Scientist: The target is a restriction endonuclease domain-containing protein from Cytophagales.

Target sequence: MVAEKKPRRSSARTVPSALIYEMWAGKPVYYKGYREVLAGKKTIQEVMSCSDLQGVLVSILHGTLYGLIDRKQYLLATNESGLHLATNEHLSNDIAIYEKVNVGKLRDKYFDIPPKVVIEVDIKADVAEFENGNDGYLMQKARKLLDFGVERVLWIVTNVQKTYVIDRNDPTWYVVDWSETIKVLDECTLNIGQLLADEQIEY

Starting minibinder: GKSKYEKIREELEKLLTEKLSPELSEEEVEEVVKDVLELYDEAVKKNRSIFPPKFNNDAKYPGKNADKVQQIVFAVQMEIARKN

Predicted complex (target, then binder):
Amino acid sequence: MVAEKKPRRSSARTVPSALIYEMWAGKPVYYKGYREVLAGKKTIQEVMSCSDLQGVLVSILHGTLYGLIDRKQYLLATNESGLHLATNEHLSNDIAIYEKVNVGKLRDKYFDIPPKVVIEVDIKADVAEFENGNDGYLMQKARKLLDFGVERVLWIVTNVQKTYVIDRNDPTWYVVDWSETIKVLDECTLNIGQLLADEQIEY
Amino acid sequence: GKSKYEKIREELEKLLTEKLSPELSEEEVEEVVKDVLELYDEAVKKNRSIFPPKFNNDAKYPGKNADKVQQIVFAVQMEIARKN
């Protein structure tokens, strides 16, 4: 039995730190569903876990990219690796591709340099306080990543089977169907629809 | 009947006008809508297939809170793109 089940003050003013998903300029961004945890309707563990579709998709994308990228040059990180942008500001990334030369020795701390490519699958953040909900959150996080130095953000939206394609050096952001081949980096590409079809995964 | 391009264009114009009206004057709404539709028309022209709306991250918007206006434009474009 984990100690976090012990009674704690659960008022709106006292949100357990375990429910913090990201920190945006000193303001916490909580996991989707955190209000239900505060109301006693869900456990912390329930809101931190991803869906079966997210888990499978991240696994397939990570494994495919792991086989395709030049691993002498690049590091592939998953498991919601943390990215420190500044004091009191960190983001979480589902999949991030780093240049090894920029990372150097692994320090058992959040990354603090920009990945070259970030791949996000859906939104785990509570967006109730964001202007325009999911879209506002996505837009602002993508901008933070680009401003920090990320070259490409690919954001996969599962319920409509679309991918946002965002490049640092192209002011035009666009959306493609999963049937389309997308560039990840250099000559490495992905076709989400084809990958899922090859694995005979219904979605 | 109306083409998919015409349906998307009409929906984009209607939804932008609706969502921007609380934040902008009528003249400002018309200007933003015109600019967004021109970018959409240009994108469709370059790609001979129907093409979901694109977002121009460099575009500047009028009003007291230009960032809020930009977020509304983005949200409208993405809502329509997700439908099509």

All structures and outcomes here are model predictions rather than experimental results.

The binder's Phe74 rests against target Asp135, Leu138, Met139, Tyr164 and Trp173, Ala75 against Asn132 and Asp135, and Met78 against Tyr164 and Val175. Would Phe74→Leu/Ala75→Asn/Met78→Lys, all in helix 3, make the binder better?

Colleague: Probably not; it looks far worse, and no reliable complex is predicted. Shrinking the aromatic and adding polar groups may spoil a largely hydrophobic patch.

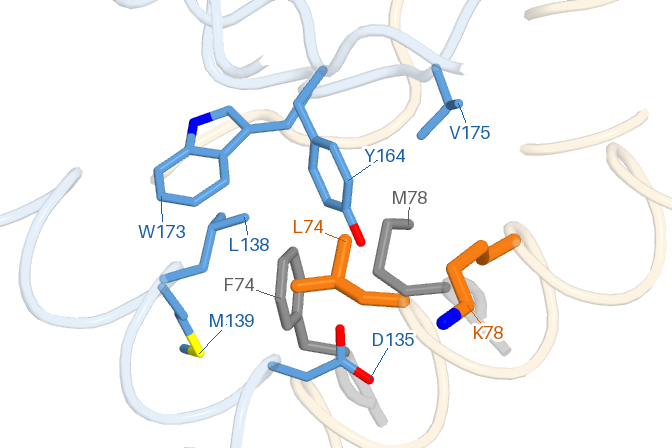
Phe74→Leu/Met78→Lys on the earlier pose, with old side chains gray, new ones orange and target residues, including Tyr164 and Trp173, blue. Each close-up shows one of several predicted models, with close polar atoms joined by dashes; some don't hold up in repeat predictions, and the text doesn't count them.

Scientist: Binder loop residue Phe55 touches target Met139 and Trp173, sharing a backbone hydrogen bond with the latter. In helix 3, Lys68 forms a salt bridge with target Glu131, while Gln70 touches Met139 and hydrogen-bonds to Arg143. Does binding get worse or better with Phe55→Arg/Lys68→Arg/Gln70→Trp?

Colleague: Far worse, most likely. The binder's placement becomes uncertain. Arginine may suit the nonpolar site poorly, but its effect isn't isolated.

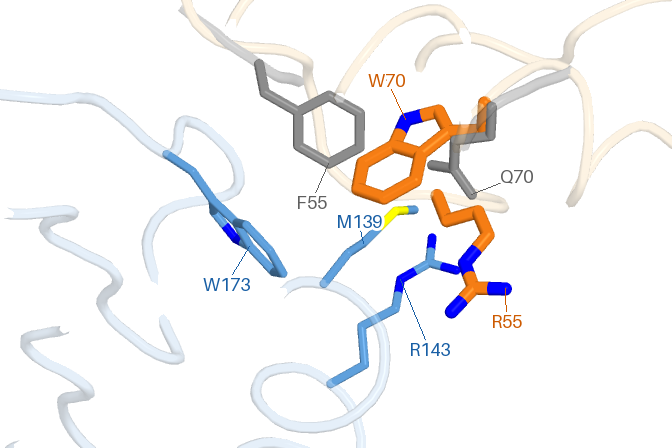
Phe55→Arg/Gln70→Trp on the earlier pose, beside target Met139, Arg143 and Trp173.

Scientist: Pro53, in the binder's strand, has no consistent target contact. Does Pro53→Ile retain, exceed or fall short of the starting design's binding?

Colleague: It roughly retains it in the prediction, and isn't adopted. Ile53 touches target Trp173 and Val175 and takes over Phe55's backbone bond to Trp173, while binder Asn57 loses its backbone bond to target Pro171. Isoleucine has the backbone NH that proline lacks, but gains and losses seem to cancel.

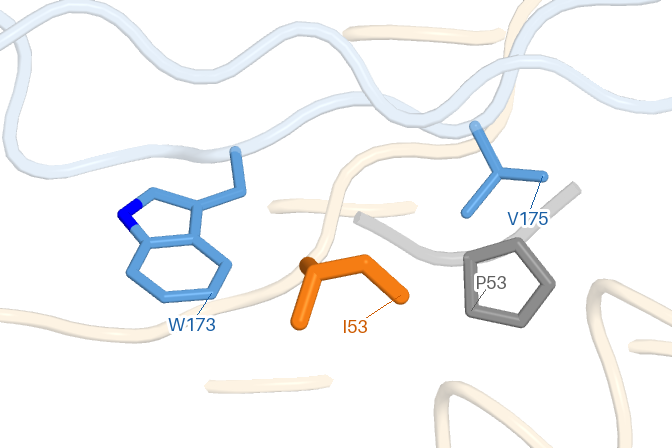
Pro53→Ile by target Trp173 and Val175, with the old binder laid onto the new pose.

Scientist: Lys83, in the binder's helix 3, also lacks a lasting contact. Would Lys83→Ala help?

Colleague: Probably not; it looks worse. Alanine makes no steady contact either. Binder Phe74 loses touch with target Tyr164, but the contacts don't reveal why.

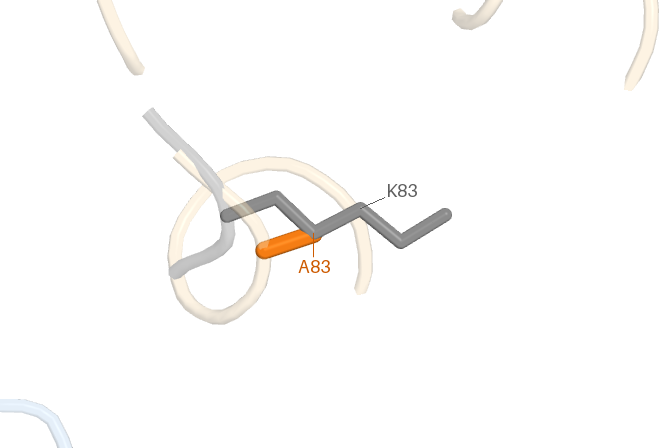
Lys83→Ala, with no target residue close enough to draw.

Scientist: Is binding worse or better with Phe55→Val alone, removing the ring beside target Met139 and Trp173?

Colleague: Far worse, most likely, with no dependable pose. In this arrangement, valine is probably too small to replace the ring's packing.

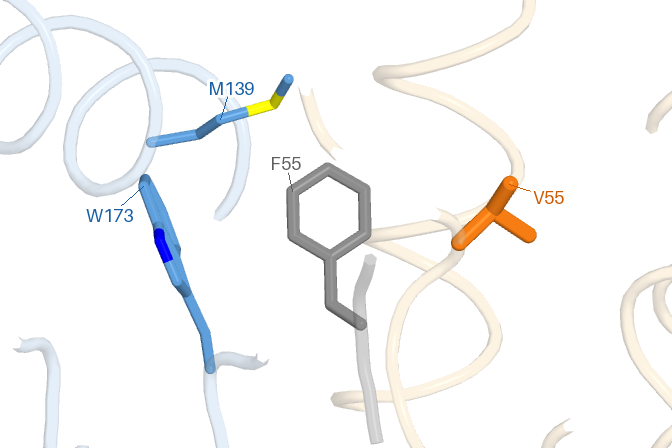
Phe55→Val on the earlier pose, near target Met139 and Trp173.

Scientist: Binder loop residue Asn57 hydrogen-bonds to target Arg143 and the Pro171 backbone and touches Trp173. The terminal Asn84 grazes target Lys162. Does Phe55→Leu/Asn57→Phe/Asn84→Gln match, exceed or fall short of the start?

Colleague: It is predicted to fall far short, without a convincing docking arrangement. Disturbing two neighboring loop contacts may be responsible.

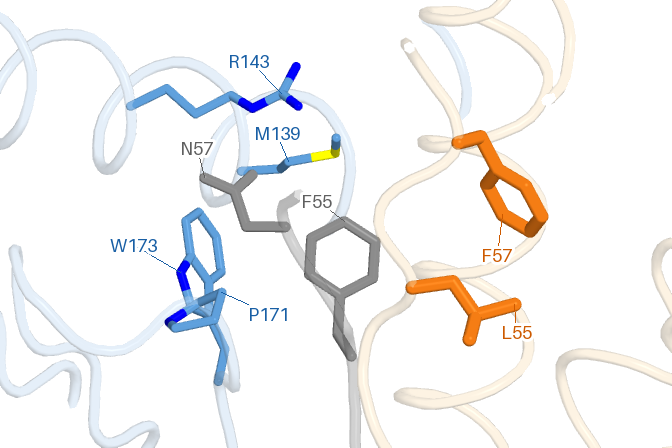
Phe55→Leu/Asn57→Phe on the earlier pose, with target Met139, Arg143, Pro171 and Trp173.

Scientist: Would Phe55→Trp/Lys68→Ala/Met78→Gln improve the binder? The old residues meet the target at Met139 and Trp173, at Glu131, and at Tyr164 and Val175, respectively.

Colleague: Probably not; it looks far worse, and its contacts can't be trusted. Crowding, a missing salt bridge or added polarity could each contribute.

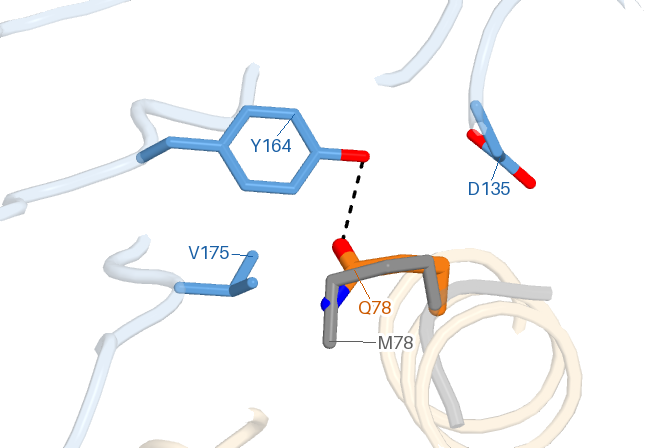
Met78→Gln beside target Asp135, Tyr164 and Val175.

Scientist: Gln71, in the binder's helix 3, leans on target Met139. Does binding get worse or better with Gln71→Glu?

Colleague: Better, most likely, making this the best design so far. Glu71 hydrogen-bonds to target Asn132 and Gln140 and fits against Asn132, Gly136 and Met139. Its carboxylate can accept bonds from both amides, which plausibly secures the helix.

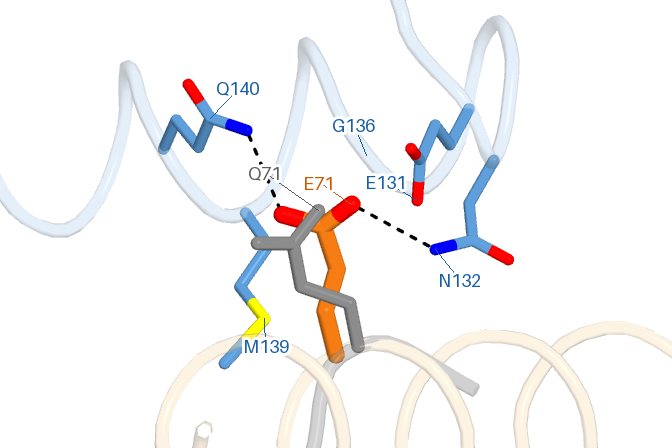
Gln71→Glu among target Asn132, Gly136, Met139 and Gln140.

Scientist: With Glu71 carried forward, binder Ala75 touches target Asn132. Does Ala75→His retain, exceed or fall short of that design's binding?

Colleague: It falls far short in the prediction. His75 still touches Asn132 and adds packing and a hydrogen bond to target Asp135, so the contacts don't explain the drop.

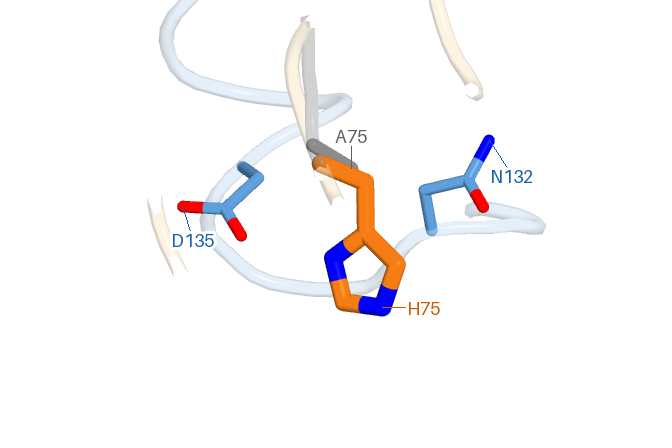
Ala75→His beside target Asn132 and Asp135.

Scientist: Binder loop residue Asn56 grazes target Pro171, Asn57 engages Arg143, Pro171 and Trp173, and Lys68 pairs with Glu131. Would Asn56→Val/Asn57→Phe/Lys68→Arg help?

Colleague: Probably not; it looks far worse. The pose shifts: Val56 meets target Thr172 and Tyr174, Phe57 makes a backbone bond to Trp173, and Arg68 keeps the salt bridge. Binder Lys54 and Phe55 lose packing, which may outweigh the gains.

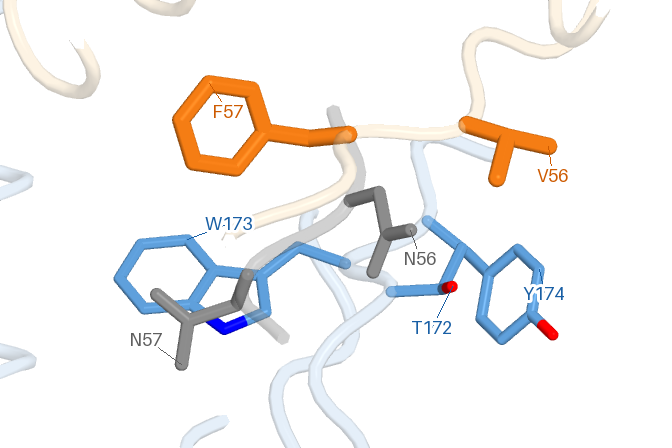
Asn56→Val/Asn57→Phe near target Thr172, Trp173 and Tyr174, with the old binder laid onto the new pose.

Scientist: Gln70→Ala trims the side chain that reaches target Met139 and Arg143. Is binding worse or better?

Colleague: Most likely neither, so Gln70 stays. Alanine only brushes those residues, while binder Asp67 gains a salt bridge to Arg143, perhaps compensating.

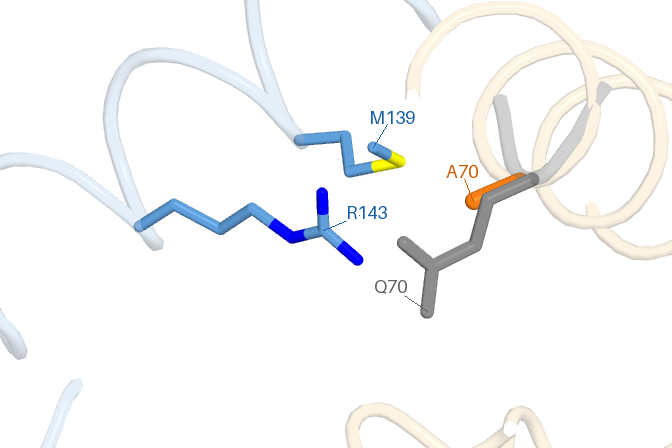
Gln70→Ala beside target Met139 and Arg143.

Scientist: Arg82, in the binder's helix 3, forms a salt bridge with target Asp135, touches Val160 and hydrogen-bonds to Tyr164. Binder Asn57 bonds to target Arg143, and Glu71 to Asn132 and Gln140. Does Asn57→Gly/Glu71→Gln/Arg82→Lys match, exceed or fall short of the best design so far?

Colleague: It is expected to fall far short, with no settled pose. It undoes the helpful glutamate, and glycine may loosen the loop, though their shares are unknown.

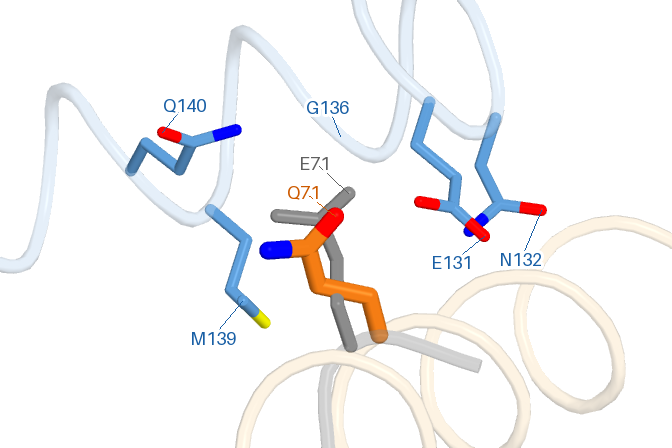
Glu71→Gln near target Asn132, Met139 and Gln140.

Scientist: Would Asn57→Phe alone help, replacing the asparagine beside target Arg143, Pro171 and Trp173?

Colleague: Probably not; it looks far worse. Phe57 keeps the backbone bond to Pro171 and lies against Arg143 and Trp173, but its ring cannot replace the hydrogen bond to Arg143. This loop position seems to prefer a small polar side chain.

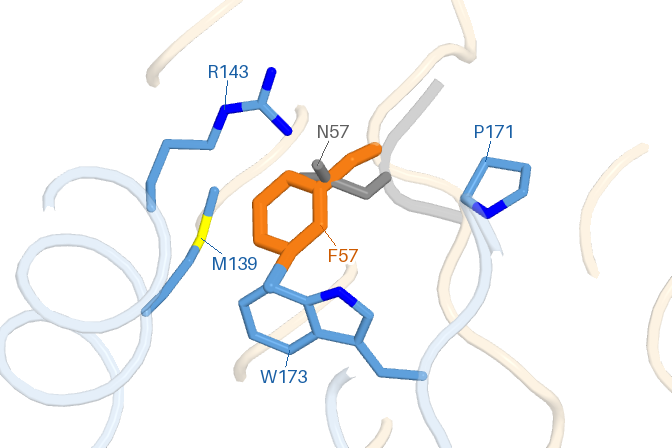
Asn57→Phe among target Arg143, Pro171 and Trp173.

Scientist: Asn57→Leu/Glu71→Phe/Phe74→Leu replaces the binder's partners for target Arg143, Asn132 and Gln140, plus the ring against Leu138, Met139 and Trp173. Worse or better?

Colleague: Far worse, most likely, and no credible complex emerges. Losing polar bonds and aromatic packing together is a plausible cause.

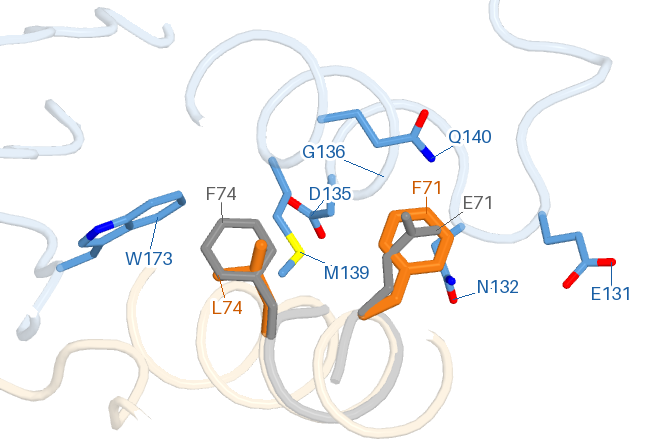
Glu71→Phe/Phe74→Leu on the earlier pose, near target Asn132, Met139, Gln140 and Trp173.

Scientist: Binder Pro53 has no steady partner, Phe55 meets target Met139 and Trp173, and Gln70 meets Met139 and Arg143. Does Pro53→Ile/Phe55→Val/Gln70→Ala retain, exceed or fall short of the binding of the best design so far?

Colleague: It is predicted to exceed it, and all three mutations are kept. Ile53 makes the backbone bond to target Trp173 and touches Trp173 and Val175. Val55 bonds to the target's Pro171 backbone and touches Trp173, while Ala70 only skims its old partners. Binder Leu39 and Ser49 reach target Thr172 and Glu180, respectively, though Lys54 loses its packing and Asn57 its bond to Arg143.

The strand pairing appears to slide by two residues. That may give valine a site that suits it, although none of these mutations helps when tried alone.

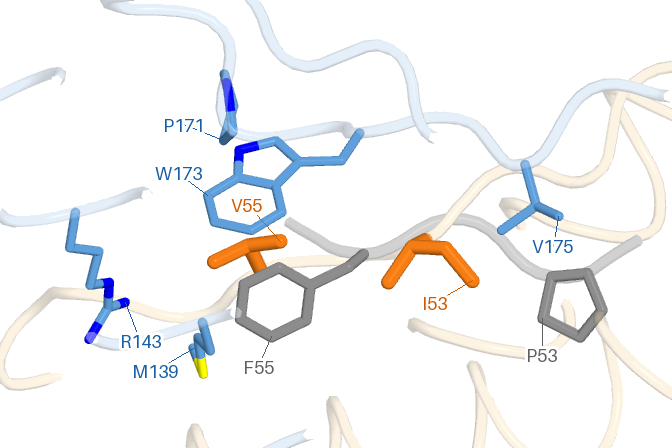
Pro53→Ile/Phe55→Val with target Met139, Pro171, Trp173 and Val175.

Scientist: Which design is best overall?

Colleague: The one carrying Pro53→Ile/Phe55→Val/Gln70→Ala/Gln71→Glu. It is predicted to bind far better than the start, with a confidently modelled interface.

Final sequence: GKSKYEKIREELEKLLTEKLSPELSEEEVEEVVKDVLELYDEAVKKNRSIFPIKVNNDAKYPGKNADKVAEIVFAVQMEIARKN

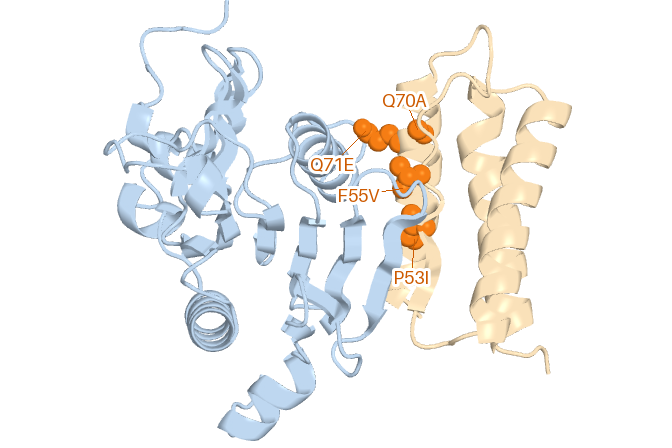
The final complex, with the target pale blue, the binder pale orange and side chains that differ from the start as orange spheres.

Scientist: What does this target want from a binder?

Colleague: The predictions favor a binder strand and its flanking loops pairing with the backbone of target Pro171, Trp173, Val175 and Asp177, through Val55, Ile53, Phe51 and Ser49. Branched hydrophobic residues at 53 and 55 are favored as a set with Ala70.

On the binder's helix 3, they favor a carboxylate at 71 for target Asn132 and Gln140, and a small residue at 75. The best design also keeps hydrophobic Phe74, Met78 and Ala81 over target Leu138, Met139, Tyr164, Trp173 and Val175, and positively charged Arg82 against Asp135.

They argue against histidine at binder position 75, phenylalanine at 57, alanine at 83, and replacing Phe55 while Pro53 remains. Leucine at 74 and polar residues at 78 also look risky, though they appear only alongside other mutations.